# A minibinder against a bacterial DUF3791 protein

A tryptophan, the only one in the target, lies in a mostly helical site among aliphatic side chains, tyrosines and scattered charges. The target is a bacterial DUF3791 domain-containing protein, and the binder is a 75-residue miniprotein. Every structure and binding outcome here is computed, not measured.

Target sequence: MAEEMISKERIDYTIDLLITMAVEEIAEDTGKSPKEILPEFYSSKTGKALYDEQTRLWCNGPSYIAELYMDELSKRKI

Starting binder: SLITQKQLEGYIEVATAATQEFIEGPDKNELHALKLDLKDLERIAREVTGIDEAVIERLNELIETLRNAIEAVAN

The two are predicted to dock like this:
Amino acid sequence: MAEEMISKERIDYTIDLLITMAVEEIAEDTGKSPKEILPEFYSSKTGKALYDEQTRLWCNGPSYIAELYMDELSKRKI
Amino acid sequence: SLITQKQLEGYIEVATAATQEFIEGPDKNELHALKLDLKDLERIAREVTGIDEAVIERLNELIETLRNAIEAVAN
Repeated sequence: MAEEMISKERIDYTIDLLITMAVEEIAEDTGKSPKEILPEFYSSKTGKALYDEQTRLWCNGPSYIAELYMDELSKRKI
Repeated sequence: SLITQKQLEGYIEVATAATQEFIEGPDKNELHALKLDLKDLERIAREVTGIDEAVIERLNELIETLRNAIEAVAN
């Protein structure tokens, strides 16, 4: 399994990088500051899925993470 | 916006493993399921500062590997 081949420490560092980059992209797209976005991202379905190592979402790129978050937001505006 | 060396080392290991899994996989369509854009890696390479040269070289090797894998699937 990928988790056993890659240490939890490495996965945790990876998630931190993905959050940093994704939040910066979301900030650019929305005009909001990273400080405003970060708590909202952590509590979102996307943020929670990223921390759930079983999803393997952390294997993907930060632009995909940002896209998932923006898509989640768009569904809340119906 | 400040990526640390430990964060980059972790990500390089994860992304390399993910890319290699798709390269070695039996179905070329699996590469598109990996949502890792070259632009992401290139942006990381441009934005990081204070990172050991050896780690940057590993990132550049990953970029080349992923680029070659994408081109192989396209043709």

In the starting model, binder Val14 rests against that tryptophan, Trp58. The binder's first helix runs past target Ile6, Arg10, Tyr13, Thr14 and Leu17, while its second meets Met21 and the stretch from Asn60 to Tyr64. All changes are in the binder, and each mutant is compared with the parent sequence, the best design up to that point.

## The Tyr13 patch and the surface around Pro62

Does p.Gln7His/p.Leu34Asp confer improved recognition of the target?

Result: No, predicted recognition worsens. His7 keeps glutamine's contacts with target Tyr13, Asp16 and Leu17, while Asp34 gives up leucine's faint touch on target Cys59 and Asn60. Binder Lys6 gains a salt bridge to target Glu9. These contacts do not explain the loss, and neither change can be blamed alone.

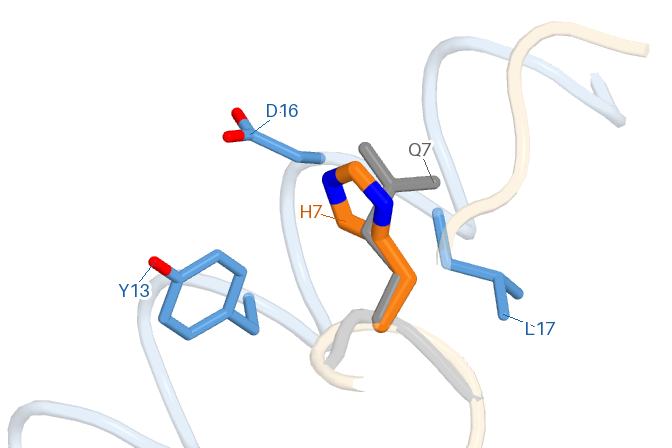
The p.Gln7His change beside target Tyr13, Asp16 and Leu17, with the old side chain gray, the new one orange and target residues blue. Here and below, any dashes link polar atoms that lie close in one sampled model; some don't hold up in repeat predictions, and the text doesn't count them.

Does the p.Asp40Glu mutant hold on to the target more tightly?

Result: Seemingly not; its predicted grip loosens sharply. Asp40 lies against target Pro62 and Ser63 and hydrogen-bonds to the serine, though uncomfortably near the like charge of Glu25. With glutamate, no reliable binding arrangement emerges. The same charge on a longer side chain may simply not fit.

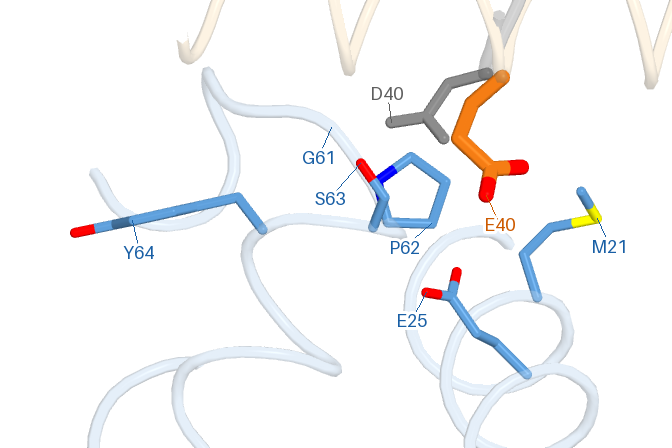
The p.Asp40Glu mutant laid onto the parent's pose, near target Glu25, Pro62 and Ser63.

Say we engineer p.Asp40Thr into the binder. Gain, loss, or no real change in binding?

Result: No real change is predicted. Thr40 touches target Met21 and Pro62, shedding the Ser63 hydrogen bonds along with the charge clash. Binder His32 gains a hydrogen bond to target Glu67, and binder Lys35 lets go of target Asn60. The gains and losses plausibly cancel.

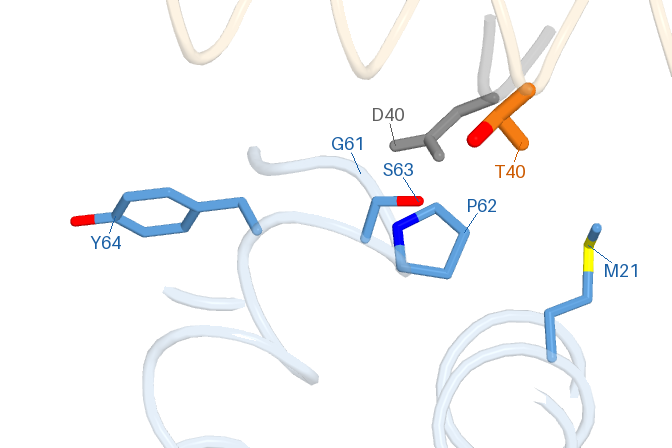
The p.Asp40Thr change among target Met21, Pro62 and Ser63.

Would swapping the parent sequence for p.Asp40Leu improve our hit against the target?

Result: No, a large predicted setback. Leu40 meets target Leu18 and Met21 instead of Pro62 and Ser63, and the binder sits in a different pose. Leucine suits such greasy neighbours, but its bulk may prevent the original fit.

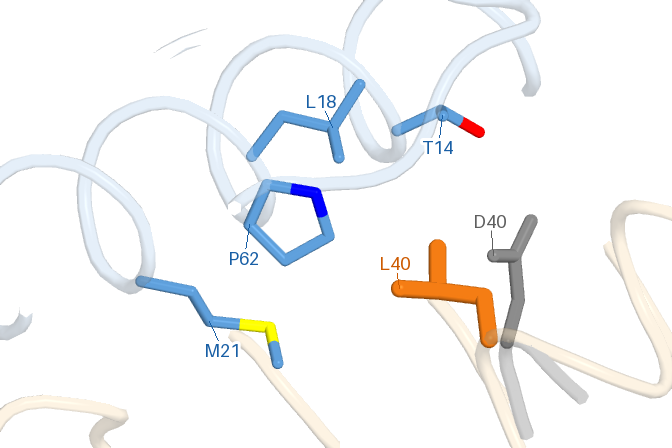
The p.Asp40Leu change near target Leu18, Met21 and Pro62, with the old binder laid onto the new pose.

Does p.Ala18Tyr/p.Asp40Leu confer improved recognition?

Result: No, predicted recognition is far worse. The model cannot place this mutant with confidence. Tyrosine replaces an alanine that only grazes target Cys59, but Leu40 already fares badly alone, so we learn little about Tyr18.

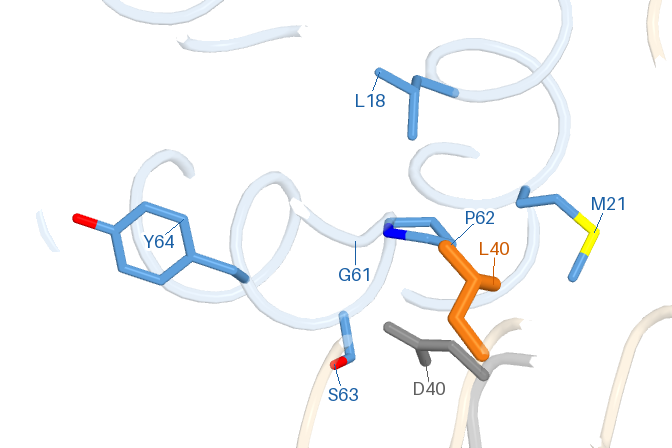
The p.Asp40Leu change near target Met21, Pro62 and Ser63, with the mutant laid onto the parent's pose.

## The rim of the site

Does the p.Leu34Asn mutant hold on more tightly?

Result: Seemingly not; its predicted grip stays similar. Leucine merely brushes target Cys59 and Asn60, and asparagine makes no lasting contact. The leucine appears dispensable, which suggests that the earlier p.Gln7His/p.Leu34Asp loss involves the histidine or the added negative charge.

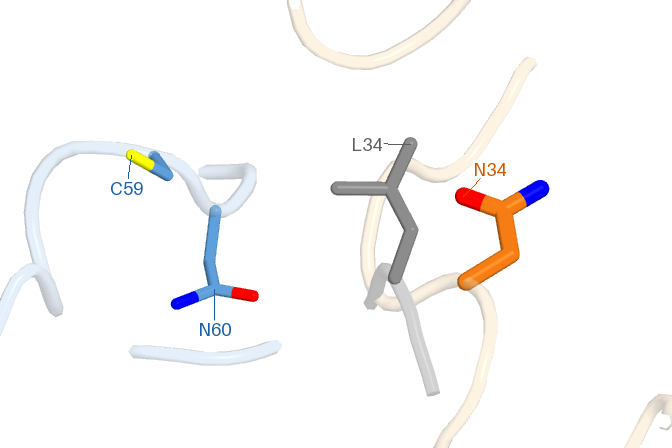
The p.Leu34Asn change beside target Cys59 and Asn60.

Say we introduce p.Ser1Tyr/p.Lys6Ala. Gain, loss, or no real change?

Result: No real change in predicted binding. Where serine skims target Thr20 and Glu24, Tyr1 lies against Met21 and Glu24. Ala6 still touches target Tyr13. The pose shifts, bringing binder His32 to target Tyr64 and Glu67 but taking binder Gln7 off Tyr13 and Asp16, so contact seems to be redistributed without net benefit.

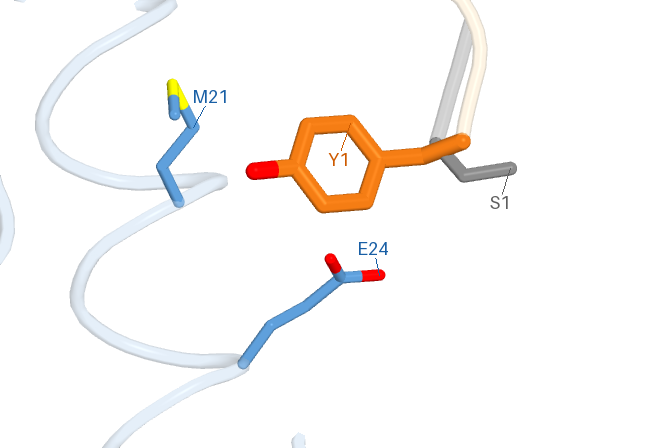
The p.Ser1Tyr change near target Met21 and Glu24, with the old binder laid onto the new pose.

Would trading the parent sequence for p.Gln7Val/p.Lys35Trp improve our hit?

Result: No, a severe predicted setback. No trustworthy pose is found. In the parent, Gln7 spans target Tyr13, Asp16 and Leu17, and Lys35 lies along target Asn60 and Tyr64, with backbone hydrogen bonds to Asn60 and Gly61. A short, branched valine or a bulky indole could each upset the fit.

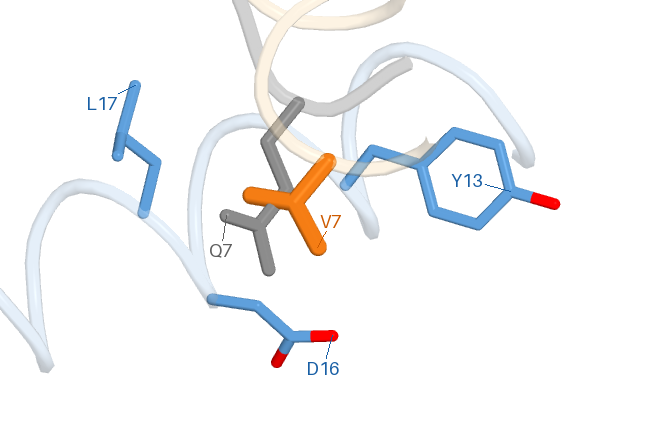
The p.Gln7Val change beside target Tyr13, Asp16 and Leu17.

## The target's Cys59 to Tyr64 stretch

Does p.Asp40Ala confer improved recognition?

Result: Yes, predicted recognition improves, and this mutant becomes the parent sequence. Ala40 keeps only the contact with target Pro62. Binder Tyr11 now reaches target Gly61, Val14 reaches Cys59 and His32 hydrogen-bonds to Glu67, while binder Lys35 releases Asn60 and Gly61. Threonine also removes the charge near target Glu25 without a net gain, so alanine's small size probably matters too.

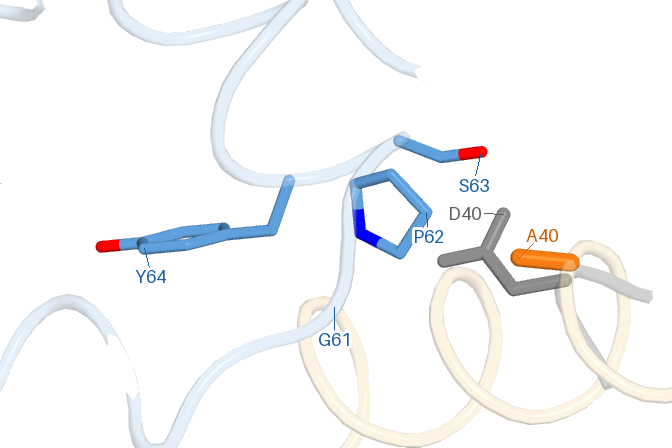
The p.Asp40Ala change against target Gly61, Pro62, Ser63 and Tyr64.

Does the p.Ala15Gln mutant hold on more tightly?

Result: Seemingly not; the modelled grip is much the same. Alanine has no lasting target contact, whereas glutamine hydrogen-bonds to the backbone of target Cys59. Binder Leu36 also meets target Glu67, and Asp37 meets Asn60. The new hydrogen bond may do little more than replace one to water.

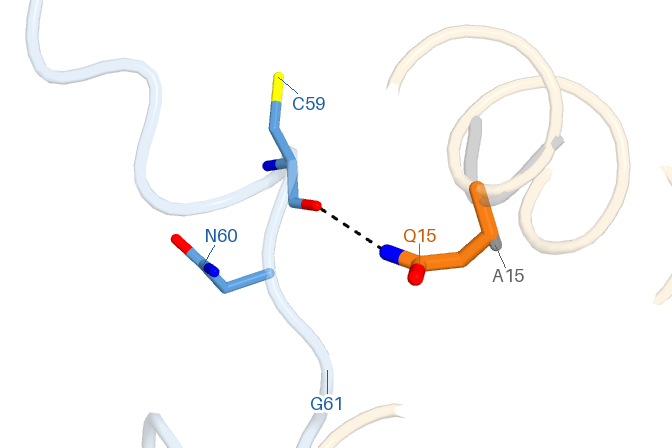
The p.Ala15Gln change near target Cys59, Asn60 and Gly61.

Say we build in p.Ala17Ile/p.Leu36Ile. Gain, loss, or no real change?

Result: A large predicted loss. Ile17 firms up alanine's slight contact with target Ile6, and binder Asp37 gains contacts with target Gly61 and Tyr64. Ile36, however, keeps only target Ser63, where leucine also touches Tyr64. Isoleucine branches close to the backbone and suits helices less well than leucine or alanine, so either change could be responsible.

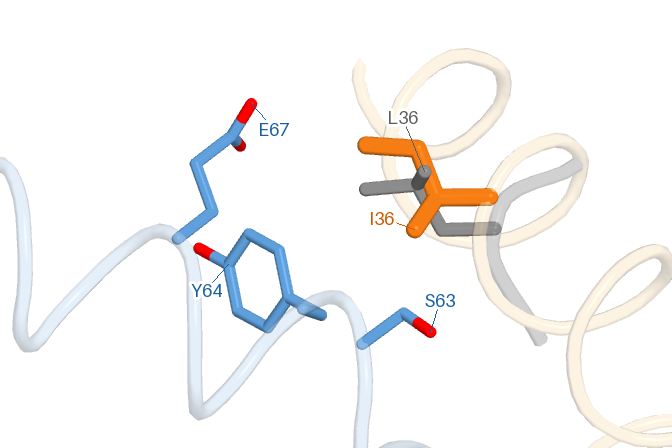
The p.Leu36Ile change beside target Ser63, Tyr64 and Glu67.

## The target's N-terminal end and its neighbours

Would swapping the parent sequence for p.Ala17Leu/p.Ala18Val improve our hit?

Result: Yes, a predicted improvement, and both changes pass into the parent sequence. The alanines scarcely reach the target, but Leu17 nestles against target Ala2 and Ile6, and Val18 against Cys59. Larger nonpolar side chains plausibly fill spare room here, though this mutant cannot divide the credit.

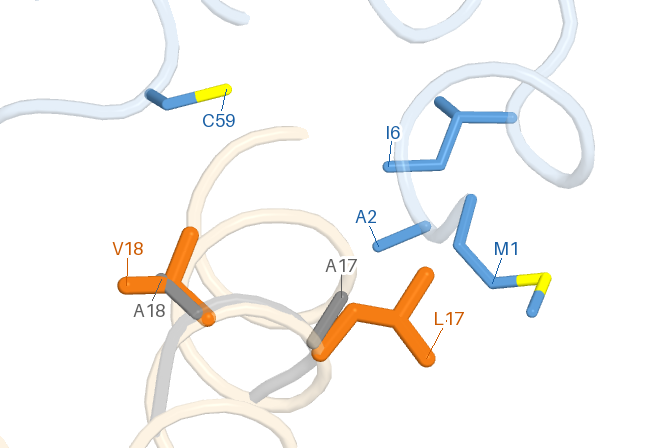
The p.Ala17Leu/p.Ala18Val changes near target Ala2, Ile6 and Cys59.

Does p.Glu13Ser/p.Asp37Gln confer improved recognition?

Result: No; predicted recognition is essentially unaffected. Ser13 replaces a salt bridge to target Arg10 with a hydrogen bond. Gln37 keeps aspartate's bond to the target Gly61 backbone, adds one to the Cys59 backbone and touches Asn60. Binder Glu9 loses its own bridge to Arg10, and Tyr11 leaves target Leu18. The exchanges may offset one another.

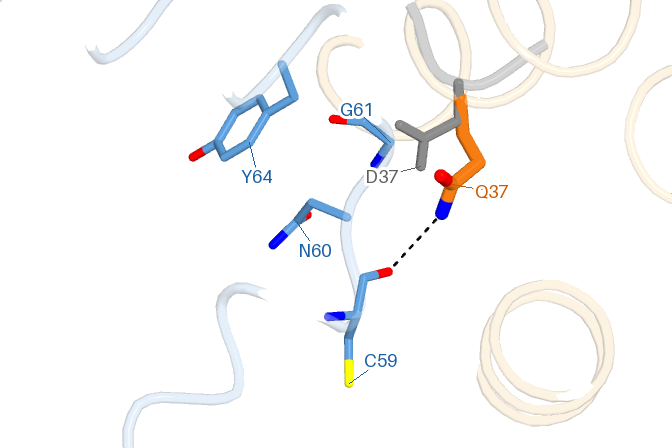
The p.Asp37Gln change near target Cys59, Asn60, Gly61 and Tyr64.

Does the p.Gln7Phe/p.Ala33Val mutant hold on more tightly?

Result: Seemingly not; its predicted grip is far looser. The model settles on no dependable arrangement. Both changes add bulk where the surfaces already meet, at Gln7 against target Tyr13, Asp16 and Leu17, and at Ala33 against target Tyr64. Crowding at either is possible.

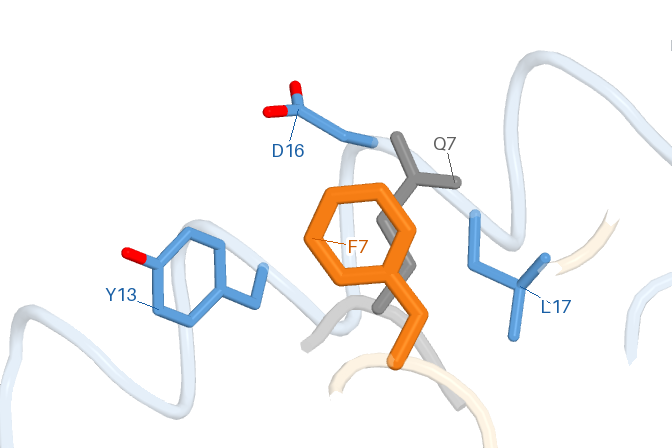
The p.Gln7Phe change beside target Tyr13, Asp16 and Leu17.

Say we put p.Ala15Gln into the present parent sequence. Gain, loss, or no real change?

Result: No real change is predicted. Glutamine again reaches the backbone of target Cys59, which alanine cannot do. In both backgrounds, that hydrogen bond brings no clear benefit.

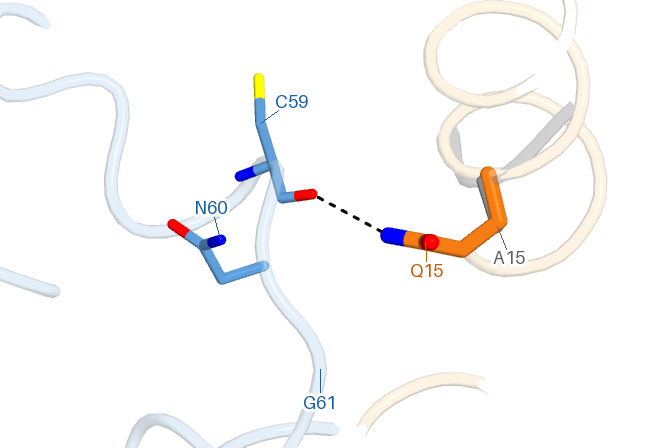
The p.Ala15Gln change alongside target Cys59, Asn60 and Gly61.

Would replacing the parent sequence with p.Glu13Gln/p.Leu36Ile improve our hit?

Result: No, a major predicted setback. Gln13 trades the salt bridge with target Arg10 for a hydrogen bond and touches target Ile6. Ile36 retains target Ser63 and Tyr64, while binder Gln7 slips off target Tyr13. Such modest differences hardly explain the drop. Suspicion falls on Ile36, present in both this and an earlier large loss, but it is never tested alone.

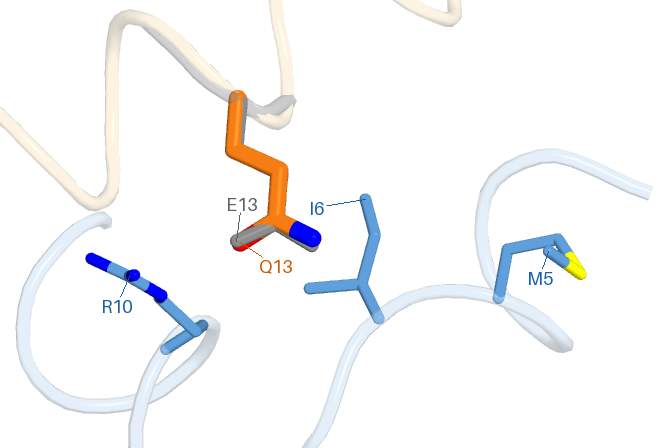
The p.Glu13Gln change near target Met5, Ile6 and Arg10.

Does p.Leu17Ala confer improved recognition?

Result: No, predicted recognition falls steeply. Alanine still touches target Ile6 but no longer reaches Ala2, and a new contact between binder Asp37 and target Gly61 does not compensate. This isolates Leu17 as important and suggests that Val18 alone does not deliver the earlier gain.

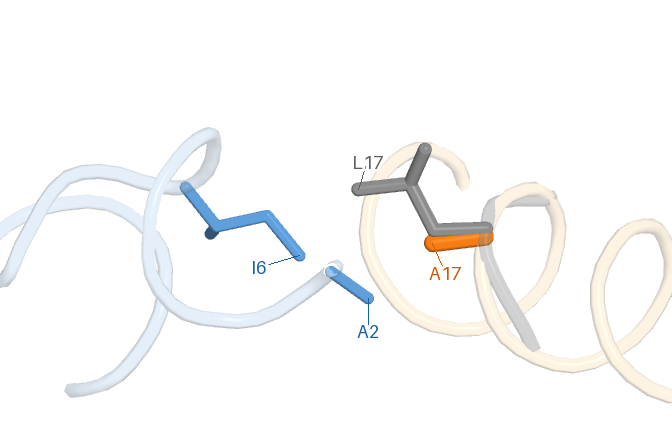
The p.Leu17Ala change beside target Ala2 and Ile6.

## What the target wants from a binder

The best design overall is p.Ala17Leu/p.Ala18Val/p.Asp40Ala. It is predicted to bind far better than the starting binder, with a confidently modelled interface.

Final binder: SLITQKQLEGYIEVATLVTQEFIEGPDKNELHALKLDLKALERIAREVTGIDEAVIERLNELIETLRNAIEAVAN

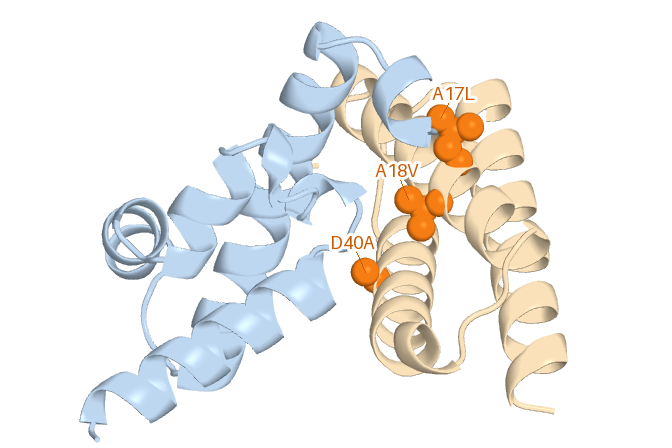
The final complex, with the target pale blue, the binder pale orange and side chains that differ from the start as orange spheres.

The predictions favor a close nonpolar fit, with leucine at binder position 17 covering target Ala2 and Ile6, and a small, uncharged alanine at position 40 against target Pro62. Val18 touches target Cys59, though its own contribution is unproven.

The remaining modelled core is never varied. Binder Tyr11 lies across target Thr14, Leu17, Leu18, Gly61 and Pro62, Val14 meets Ile6, Thr14 and Trp58, and Ile44 meets Met21. Around it, binder Glu9 and Glu13 pair with target Arg10, Arg43 with Glu28, and His32 with Glu67.

The predictions also favor keeping Gln7 at the target's Tyr13 patch, and Ala33 and Leu36 beside its Tyr64, although the evidence comes only from paired changes. Extra hydrogen bonds to the target's Cys59 backbone bring no clear predicted gain. The changes they most clearly advise against are shrinking Leu17 to alanine and placing a side chain as large as glutamate or leucine at position 40.